Editing a nanobody against a DUF2934 family protein

The target is a DUF2934 family protein from Xanthomonadaceae, possibly a single domain of it: MDPAERQRRTRELARQIWETEGRPDGQELRHWGMAERLVEAEIAARALEQPANEGTAGEEDDRADA

The starting binder is a nanobody, numbered sequentially along its chain: QVQLVESGGGLVQPGGSLRLSCAASGSISSMFMLGWYRQAPGEQRESVASMLIAGVLDYADSVKGRFTISRDNAKNTVALQMNSLKPEDTAVYYCHAFTLLRGSYVHYWGQGTQVTVSS

Structure prediction before any mutation:
């Protein structure tokens, strides 16, 4: 997973946790840390479900103007 | 669908102990996050203890060293051992489970169990 996608998913998970806790102030670093751990778990779960795509660039010749 | 039912709440003296249990009607072994939240009257709901799928634990600062979250996959339950209880631990405690299913976040909540710490 590229770094930009990892950051987007981490931000979304941190938002989910924040909303679950009632939108508290001042908890951003804690929520971000929890979200990072969940993104790592999500990546590991995906690798178990789709091992055939791991390390393969089947769409690597995707044209920019496709 | 998963249903969560809490038990083990009650009235206890300061310094006492309680063990909360959360029974699940469906498998919890693959949940991203399992945990306990609490809400006192007039307060926002706050995280107490969470167990992430990778085995990482998160505790609120106010309960560290006193509370322990655990899971029993054979019984399909999540427990919260609460030691050295204080009046500020008084709240309704909710069991929570969280997972990602095909791109959608799914949350499950119990009905809550009251914990009261008073002399």
């Amino acid at each position: 997973m590229d770094p930009a996608e990892r950051q987007r998913r981490t931000r979304e998970l941190a938002r989910q946790i924040w909303e679950t806790e009632g939108r508290p102030d001042g908890q951003e670093l804690r929520h971000w840390g929890m979200a990072e751990r969940l993104v790592e778990a999500e990546i590991a779960a995906r690798a178990l479900e789709q091992p055939a795509n791991e390390g393969t660039a089947g769409e690597e010749d995707d044209r920019a103007d496709a | 669908q998963v249903q969560l039912v809490e038990s083990g709440g009650g009235l206890v003296q300061p310094g006492g102990s309680l063990r909360l249990s959360c029974a699940a009607s469906g498998s919890i072994s693959s949940m991203f996050m399992l945990g306990w939240y609490r809400q006192a009257p007039g307060e926002q709901r706050e995280s107490v203890a969470s167990m992430l799928i990778a085995g990482v634990l998160d505790y609120a600062d106010s309960v560290k060293g006193r509370f322990t979250i655990s899971r029993d996959n054979a019984k399909n339950t999540v427990a919260l051992q609460m030691n050295s209880l204080k009046p500020e631990d008084t709240a309704v405690y909710y069991c929570h489970a969280f997972t990602l299913l095909r791109g959608s976040y799914v949350h499950y909540w119990g009905q809550g169990t009251q914990v009261t710490v008073s002399s």

Every structure and every change in binding described here is a computed prediction, unconfirmed by measurement.

1. Binder residue A54, in the CDR2 loop, makes no steady contact with the target. Is A54G worth making? Probably, yes: a gain in binding is predicted, and this variant becomes the incumbent, the best design so far. G54 makes no steady contact either, and the binder's Q44 and S47 lose their hydrogen bonds to the target's G22 backbone and R30, respectively. The contacts do not explain the gain, though glycine may let the loop turn more easily.

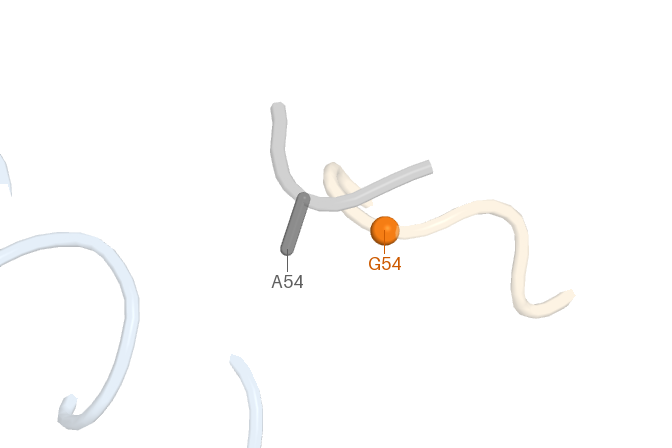
Close-up of A54G, with the old side chain gray and the new one orange; target residues, blue in these close-ups, are too distant to be drawn here. These views use one predicted model apiece and draw its polar contacts as dashes; some don't hold up in repeat predictions, and the text doesn't count them.

2. Next door in CDR2, I53 only grazes the target's L38 and A41. What does I53K do to binding strength? Predicted strength increases, and the edit is kept. K53 packs against A41, while the binder's F98 picks up target I17 and its F32 lets go of target E42. Lysine's long, flexible stem may reach the small alanine more comfortably than a branched isoleucine does.

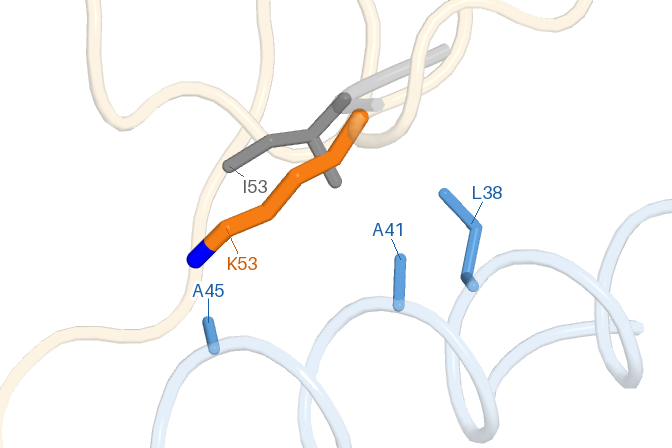
I53K near target L38, A41 and A45, with the old binder laid onto the new pose.

3. The binder's F32, in CDR1, rests on target L13 and L38, and its G54 brushes target A41. Is a variant with F32Y and G54W at least as good as the incumbent? No, it is predicted to fall far short, and the model cannot place it on the target with confidence. A hydroxyl may be unwelcome beside the leucines, or tryptophan may crowd the loop, but the two effects cannot be separated.

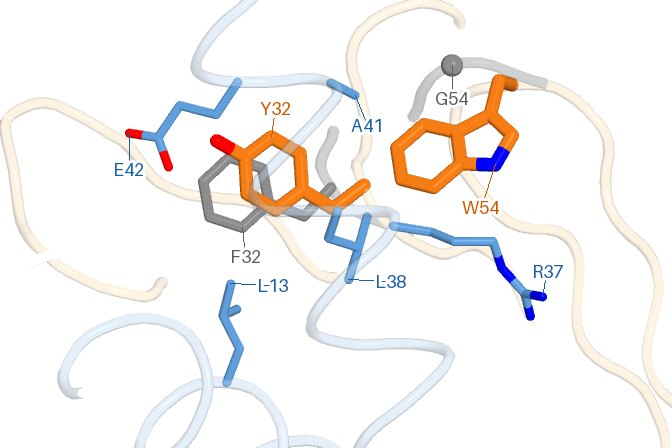
F32Y and G54W with target L13, R37, L38, A41 and E42.

4. F32 shares target L38 with the binder's L52, a CDR2 residue that also lies against target M34. Do F32E and L52S together weaken or strengthen binding? They weaken it greatly in the prediction, leaving no reliable docked structure. Both edits put polar groups where oily side chains covered an oily surface. Burying a charge or a hydroxyl without a partner is costly, so either could be responsible.

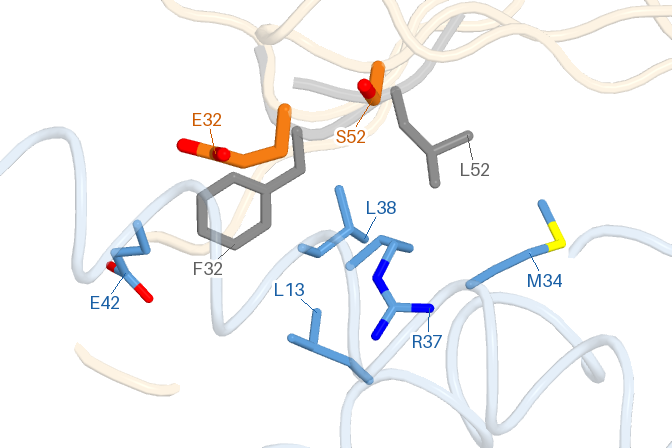
F32E and L52S laid onto the earlier design's pose, near target L13, M34, R37, L38 and E42.

5. With L52 still on target M34 and L38, the binder's R102, in CDR3, makes only glancing contact with target D62. Is it worth combining L52V with R102S? Probably not: binding is predicted to fall steeply, and how the variant would sit is uncertain. Valine is hydrophobic but shorter than leucine and may leave a gap. Removing a positive charge near the target's acidic tail could also contribute.

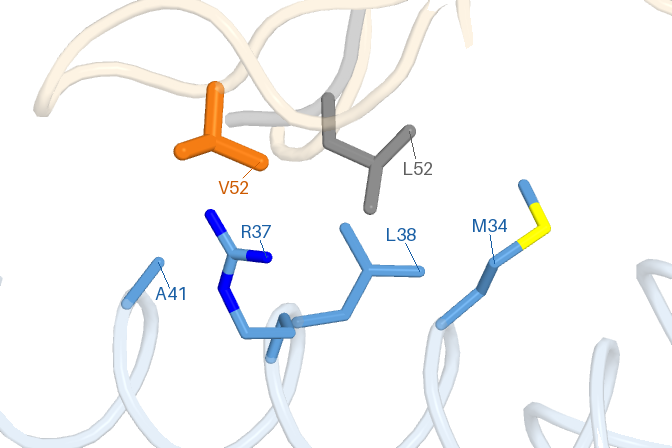
L52V with target M34, R37, L38 and A41.

6. In the binder's CDR3, F98 packs against target L13, Q16 and I17, and Y105 against target E12, L13 and Q16. What is the impact of F98L with Y105E? Predicted binding drops sharply, and the pose shifts. L98 merely skims target L38. E105 still lies on L13 and Q16, hydrogen-bonds to Q16 and forms a salt bridge with target R9, but it sits near the like charge of E12. The binder's F32 slides from L13 and L38 to target A41 and E42, its M33 leaves I17, and its L100 meets L13. The new polar contacts apparently cannot make up for losing the aromatic rings.

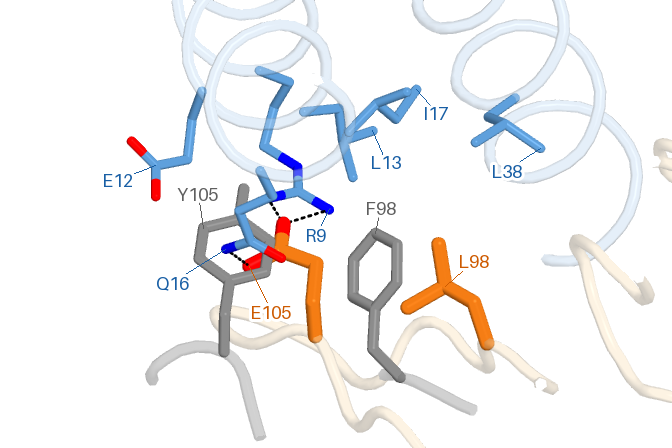
Y105E and F98L with target R9, E12, L13, Q16, I17 and L38.

7. The binder's H107, also in CDR3, hydrogen-bonds to target Q16. Does H107N clear the bar set by the incumbent? No, it is predicted to fall short. N107 bonds to target T20 instead, and the binder's F98 loses its contact with target I17. In this setting, the new bond seems not to repay the loss of the old one and of the nearby packing.

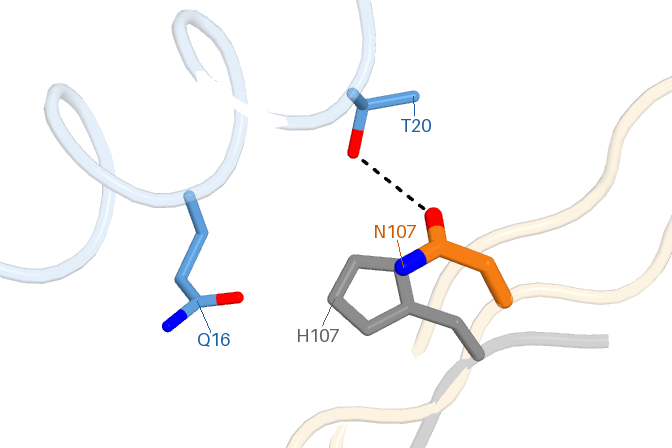
H107N with target Q16 and T20.

8. The binder's F32 covers target L13 and L38, its K53 lies on target A41, and its L101, in CDR3, just reaches target A64. Do F32P, K53H and L101P together strengthen or weaken binding? The prediction is a severe weakening, with no trustworthy placement. Proline restricts the backbone and lacks an amide hydrogen, so CDR1 or CDR3 may be distorted, although the histidine cannot be cleared of blame.

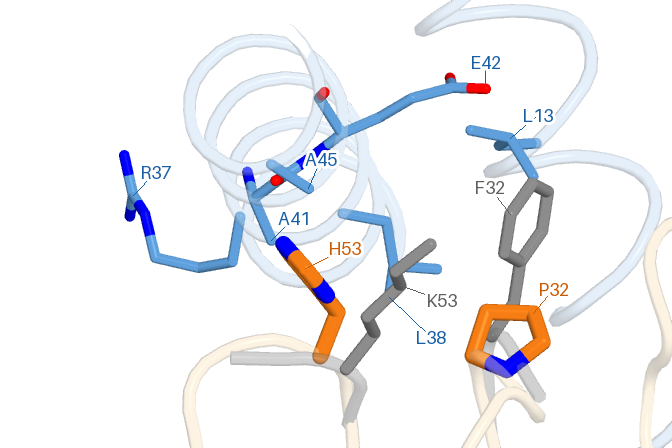
K53H and F32P laid onto the earlier design's pose, near target L13, R37, L38, A41, E42 and A45.

9. In CDR2, the binder's D58 forms a salt bridge with target R30 and leans on target M34. Its G54 and R102 make only faint contact, with target A41 and D62 respectively. Would G54R, D58P and R102I be worthwhile together? Probably not: a large loss is predicted, and no convincing complex emerges. Proline cannot pair with R30, which is a plausible cause, but the other edits also change charge and bulk.

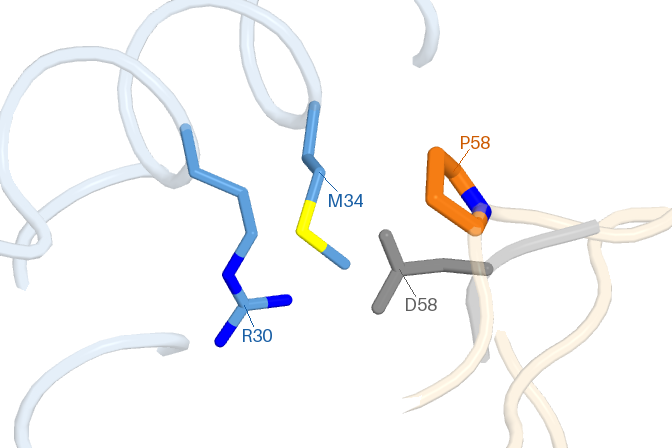
D58P laid onto the earlier design's pose, near target R30 and M34.

10. The binder's L52 sits on target M34 and L38, and its Y105 spans target E12, L13 and Q16. How do L52Y and Y105F affect binding? Computed strength decreases greatly, and the binding arrangement is left in doubt. Tyrosine may be too large for the space leucine fills. Removing the hydroxyl at 105 looks milder, but that edit is not tested alone.

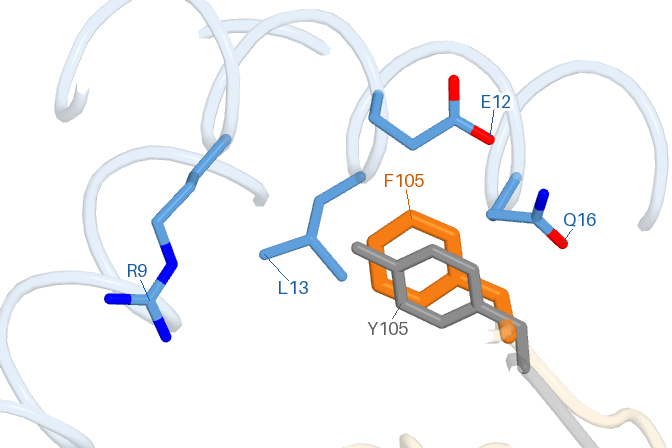
Y105F laid onto the earlier design's pose, near target R9, E12, L13 and Q16.

11. H107 remains in the incumbent, hydrogen-bonded to target Q16. Does H107T at least match it? No, it is predicted to be far weaker, and the model settles on no dependable pose. Threonine is polar, but it is short and branches close to the backbone. It may be unable to reach a partner as histidine and asparagine do.

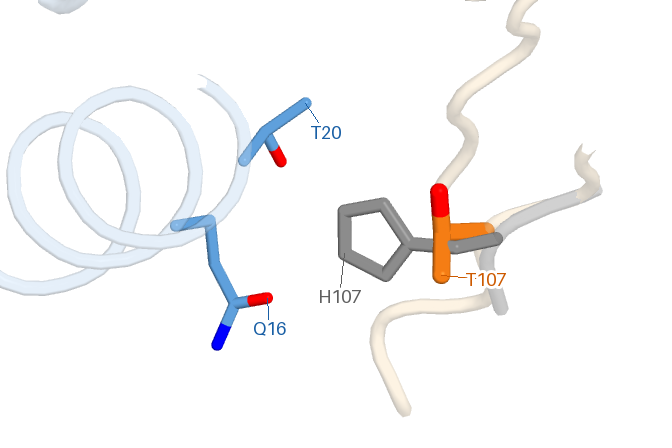
H107T laid onto the earlier design's pose, near target Q16 and T20.

12. The binder's M33, in CDR1, nestles among target I17, M34 and L38, while H107 holds target Q16. Does M33I with H107N weaken or strengthen binding? It strengthens predicted binding, and both edits enter the incumbent. I33 keeps I17 and L38 but gives up M34, and N107 again bonds to target T20. The binder's D58 also loses M34, and its F98 loses I17. Since H107N alone was unfavorable against the same incumbent, M33I appears to drive the gain, by itself or in concert with the asparagine. A stiffer hydrophobic side chain may fit this patch better, even while touching less of it.

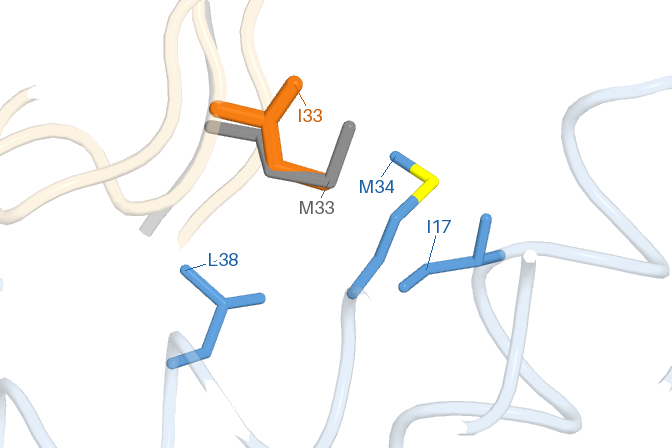
M33I with target I17, M34 and L38.

13. In CDR2, the binder's V56 packs against target R37, while its L101 now has no lasting target contact. Are V56A and L101F worth making? Probably, yes: binding is predicted to improve, and both are carried forward. A56 still meets R37, F101 finds no steady partner, and the binder's D58 regains target M34. A smaller residue at 56 may let CDR2 settle closer, but neither edit can be credited separately.

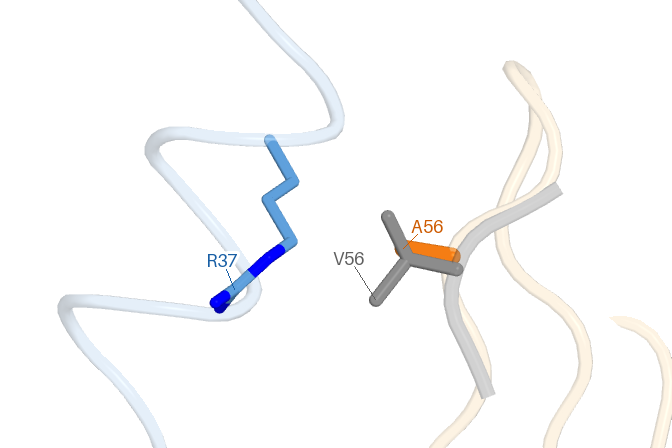
V56A with target R37.

14. The binder's F32 still rests on target L13 and L38, whereas its L34 in CDR1 and T99 in CDR3 have no steady target contacts. What do F32L, L34I and T99V do to binding? Predicted strength rises, and all three are kept. L32 retains only L38, and I34 and V99 remain out of steady contact, so the contacts offer no clear explanation. The edits may help shape the loops. Position 32 evidently can do without a ring in this combination.

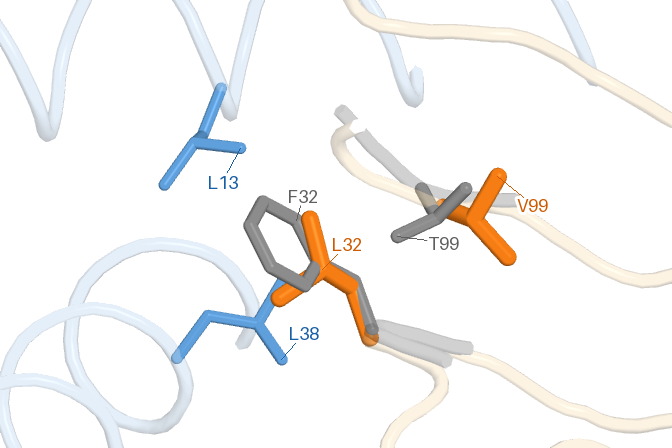
F32L and T99V with target L13 and L38.

15. The binder's Y105 continues to lie across target E12, L13 and Q16. Is Y105T as good as the incumbent? No, its predicted binding is weaker. T105 packs on Q16 and hydrogen-bonds to it, but no longer covers E12 or L13. The broad ring seems to be worth more on this helical surface than an added hydrogen bond.

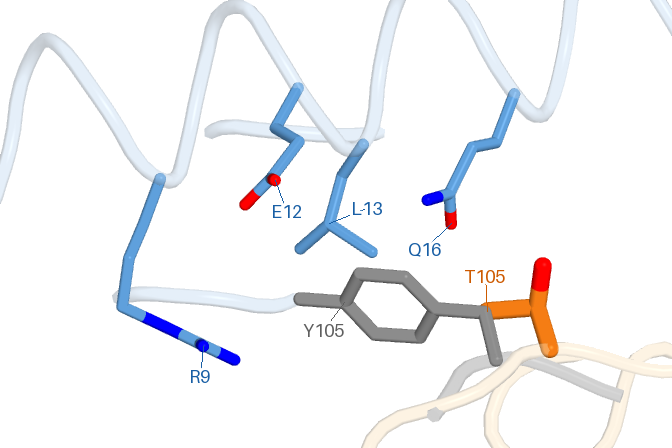
Y105T with target R9, E12, L13 and Q16.

16. The binder's D58 pairs its charge with target R30 and touches target M34. Does D58Y strengthen or weaken binding? It weakens it substantially, according to the prediction. Y58 packs against target R30, M34 and R37 and hydrogen-bonds to the backbone of target G33, but the salt bridge is gone, and the binder's S47 loses its contact with target E21. Because this edit comes alone, it is the best evidence that the charge pair matters more than wider packing here.

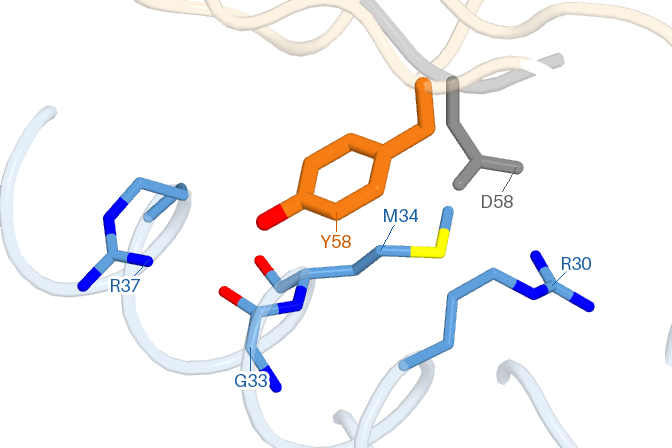
D58Y with target R30, G33, M34 and R37.

17. The binder's L52 now contacts target M34, R37 and L38, its F98 covers target L13 and Q16, and its N107 both packs on and hydrogen-bonds to target T20. Is the combination of L52P, F98L and N107D worth it? Probably not: binding is predicted to fall a long way. P52 only brushes M34 and L38, and L98 only brushes L13, Q16 and I17, while D107 hydrogen-bonds to Q16 and T20. The binder's Y105 trades packing on Q16 for a backbone hydrogen bond to it and also bonds to target R9. Its L100 gains target E42, and its R45 loses a bond to the T20 backbone. As in variant 6, new polar contacts seem unable to offset looser hydrophobic packing, though no single edit can be blamed.

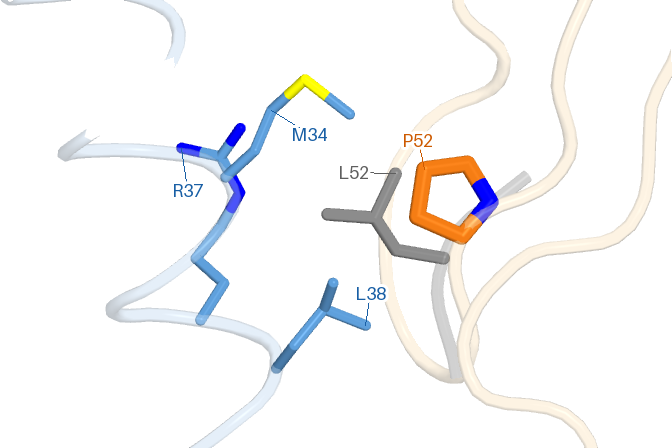
L52P with target M34, R37 and L38.

The best design overall is variant 14, which carries F32L, M33I, L34I, I53K, A54G, V56A, T99V, L101F and H107N. It is predicted to bind far better than the starting nanobody, with a confidently modelled interface. Its sequence is: QVQLVESGGGLVQPGGSLRLSCAASGSISSMLIIGWYRQAPGEQRESVASMLKGGALDYADSVKGRFTISRDNAKNTVALQMNSLKPEDTAVYYCHAFVLFRGSYVNYWGQGTQVTVSS

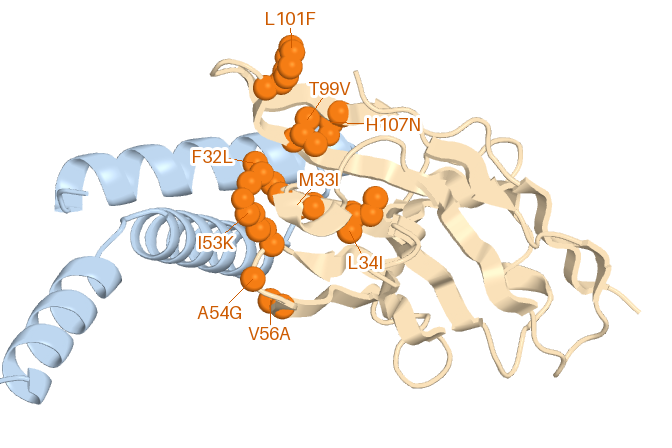
The whole final complex, with the target pale blue, the binder pale orange and the side chains that differ from the start as orange spheres.

The predictions favor a binder that covers the target's helical patch of L13, I17, M34 and L38 with well-fitted hydrophobic side chains. In the binder, that means leucine at 32, isoleucine at 33, leucine at 52, phenylalanine at 98 and a tyrosine at 105 that spans target E12, L13 and Q16. Every variant that replaces L52 or F98 fares much worse, although each also carries other edits.

Around that patch, the predictions favor aspartate at binder position 58 to pair with target R30. Position 107 suits a polar side chain that can reach target Q16 or T20: histidine, or asparagine when accompanied by I33. The binder's Y37, R45, H96 and W109 also gather around T20, and its S47 meets target E21, but these positions are untested. In CDR2, lysine at 53 and glycine at 54 each improve predicted binding, and alanine at 56 is enough to meet target R37.

The predictions discourage giving up the salt bridge at 58 for extra bulk, putting threonine at 107, and trading broad packing for added hydrogen bonds. Prolines in the binding loops and polar or charged replacements at 32 and 52 also look risky, though they appear only in combined edits.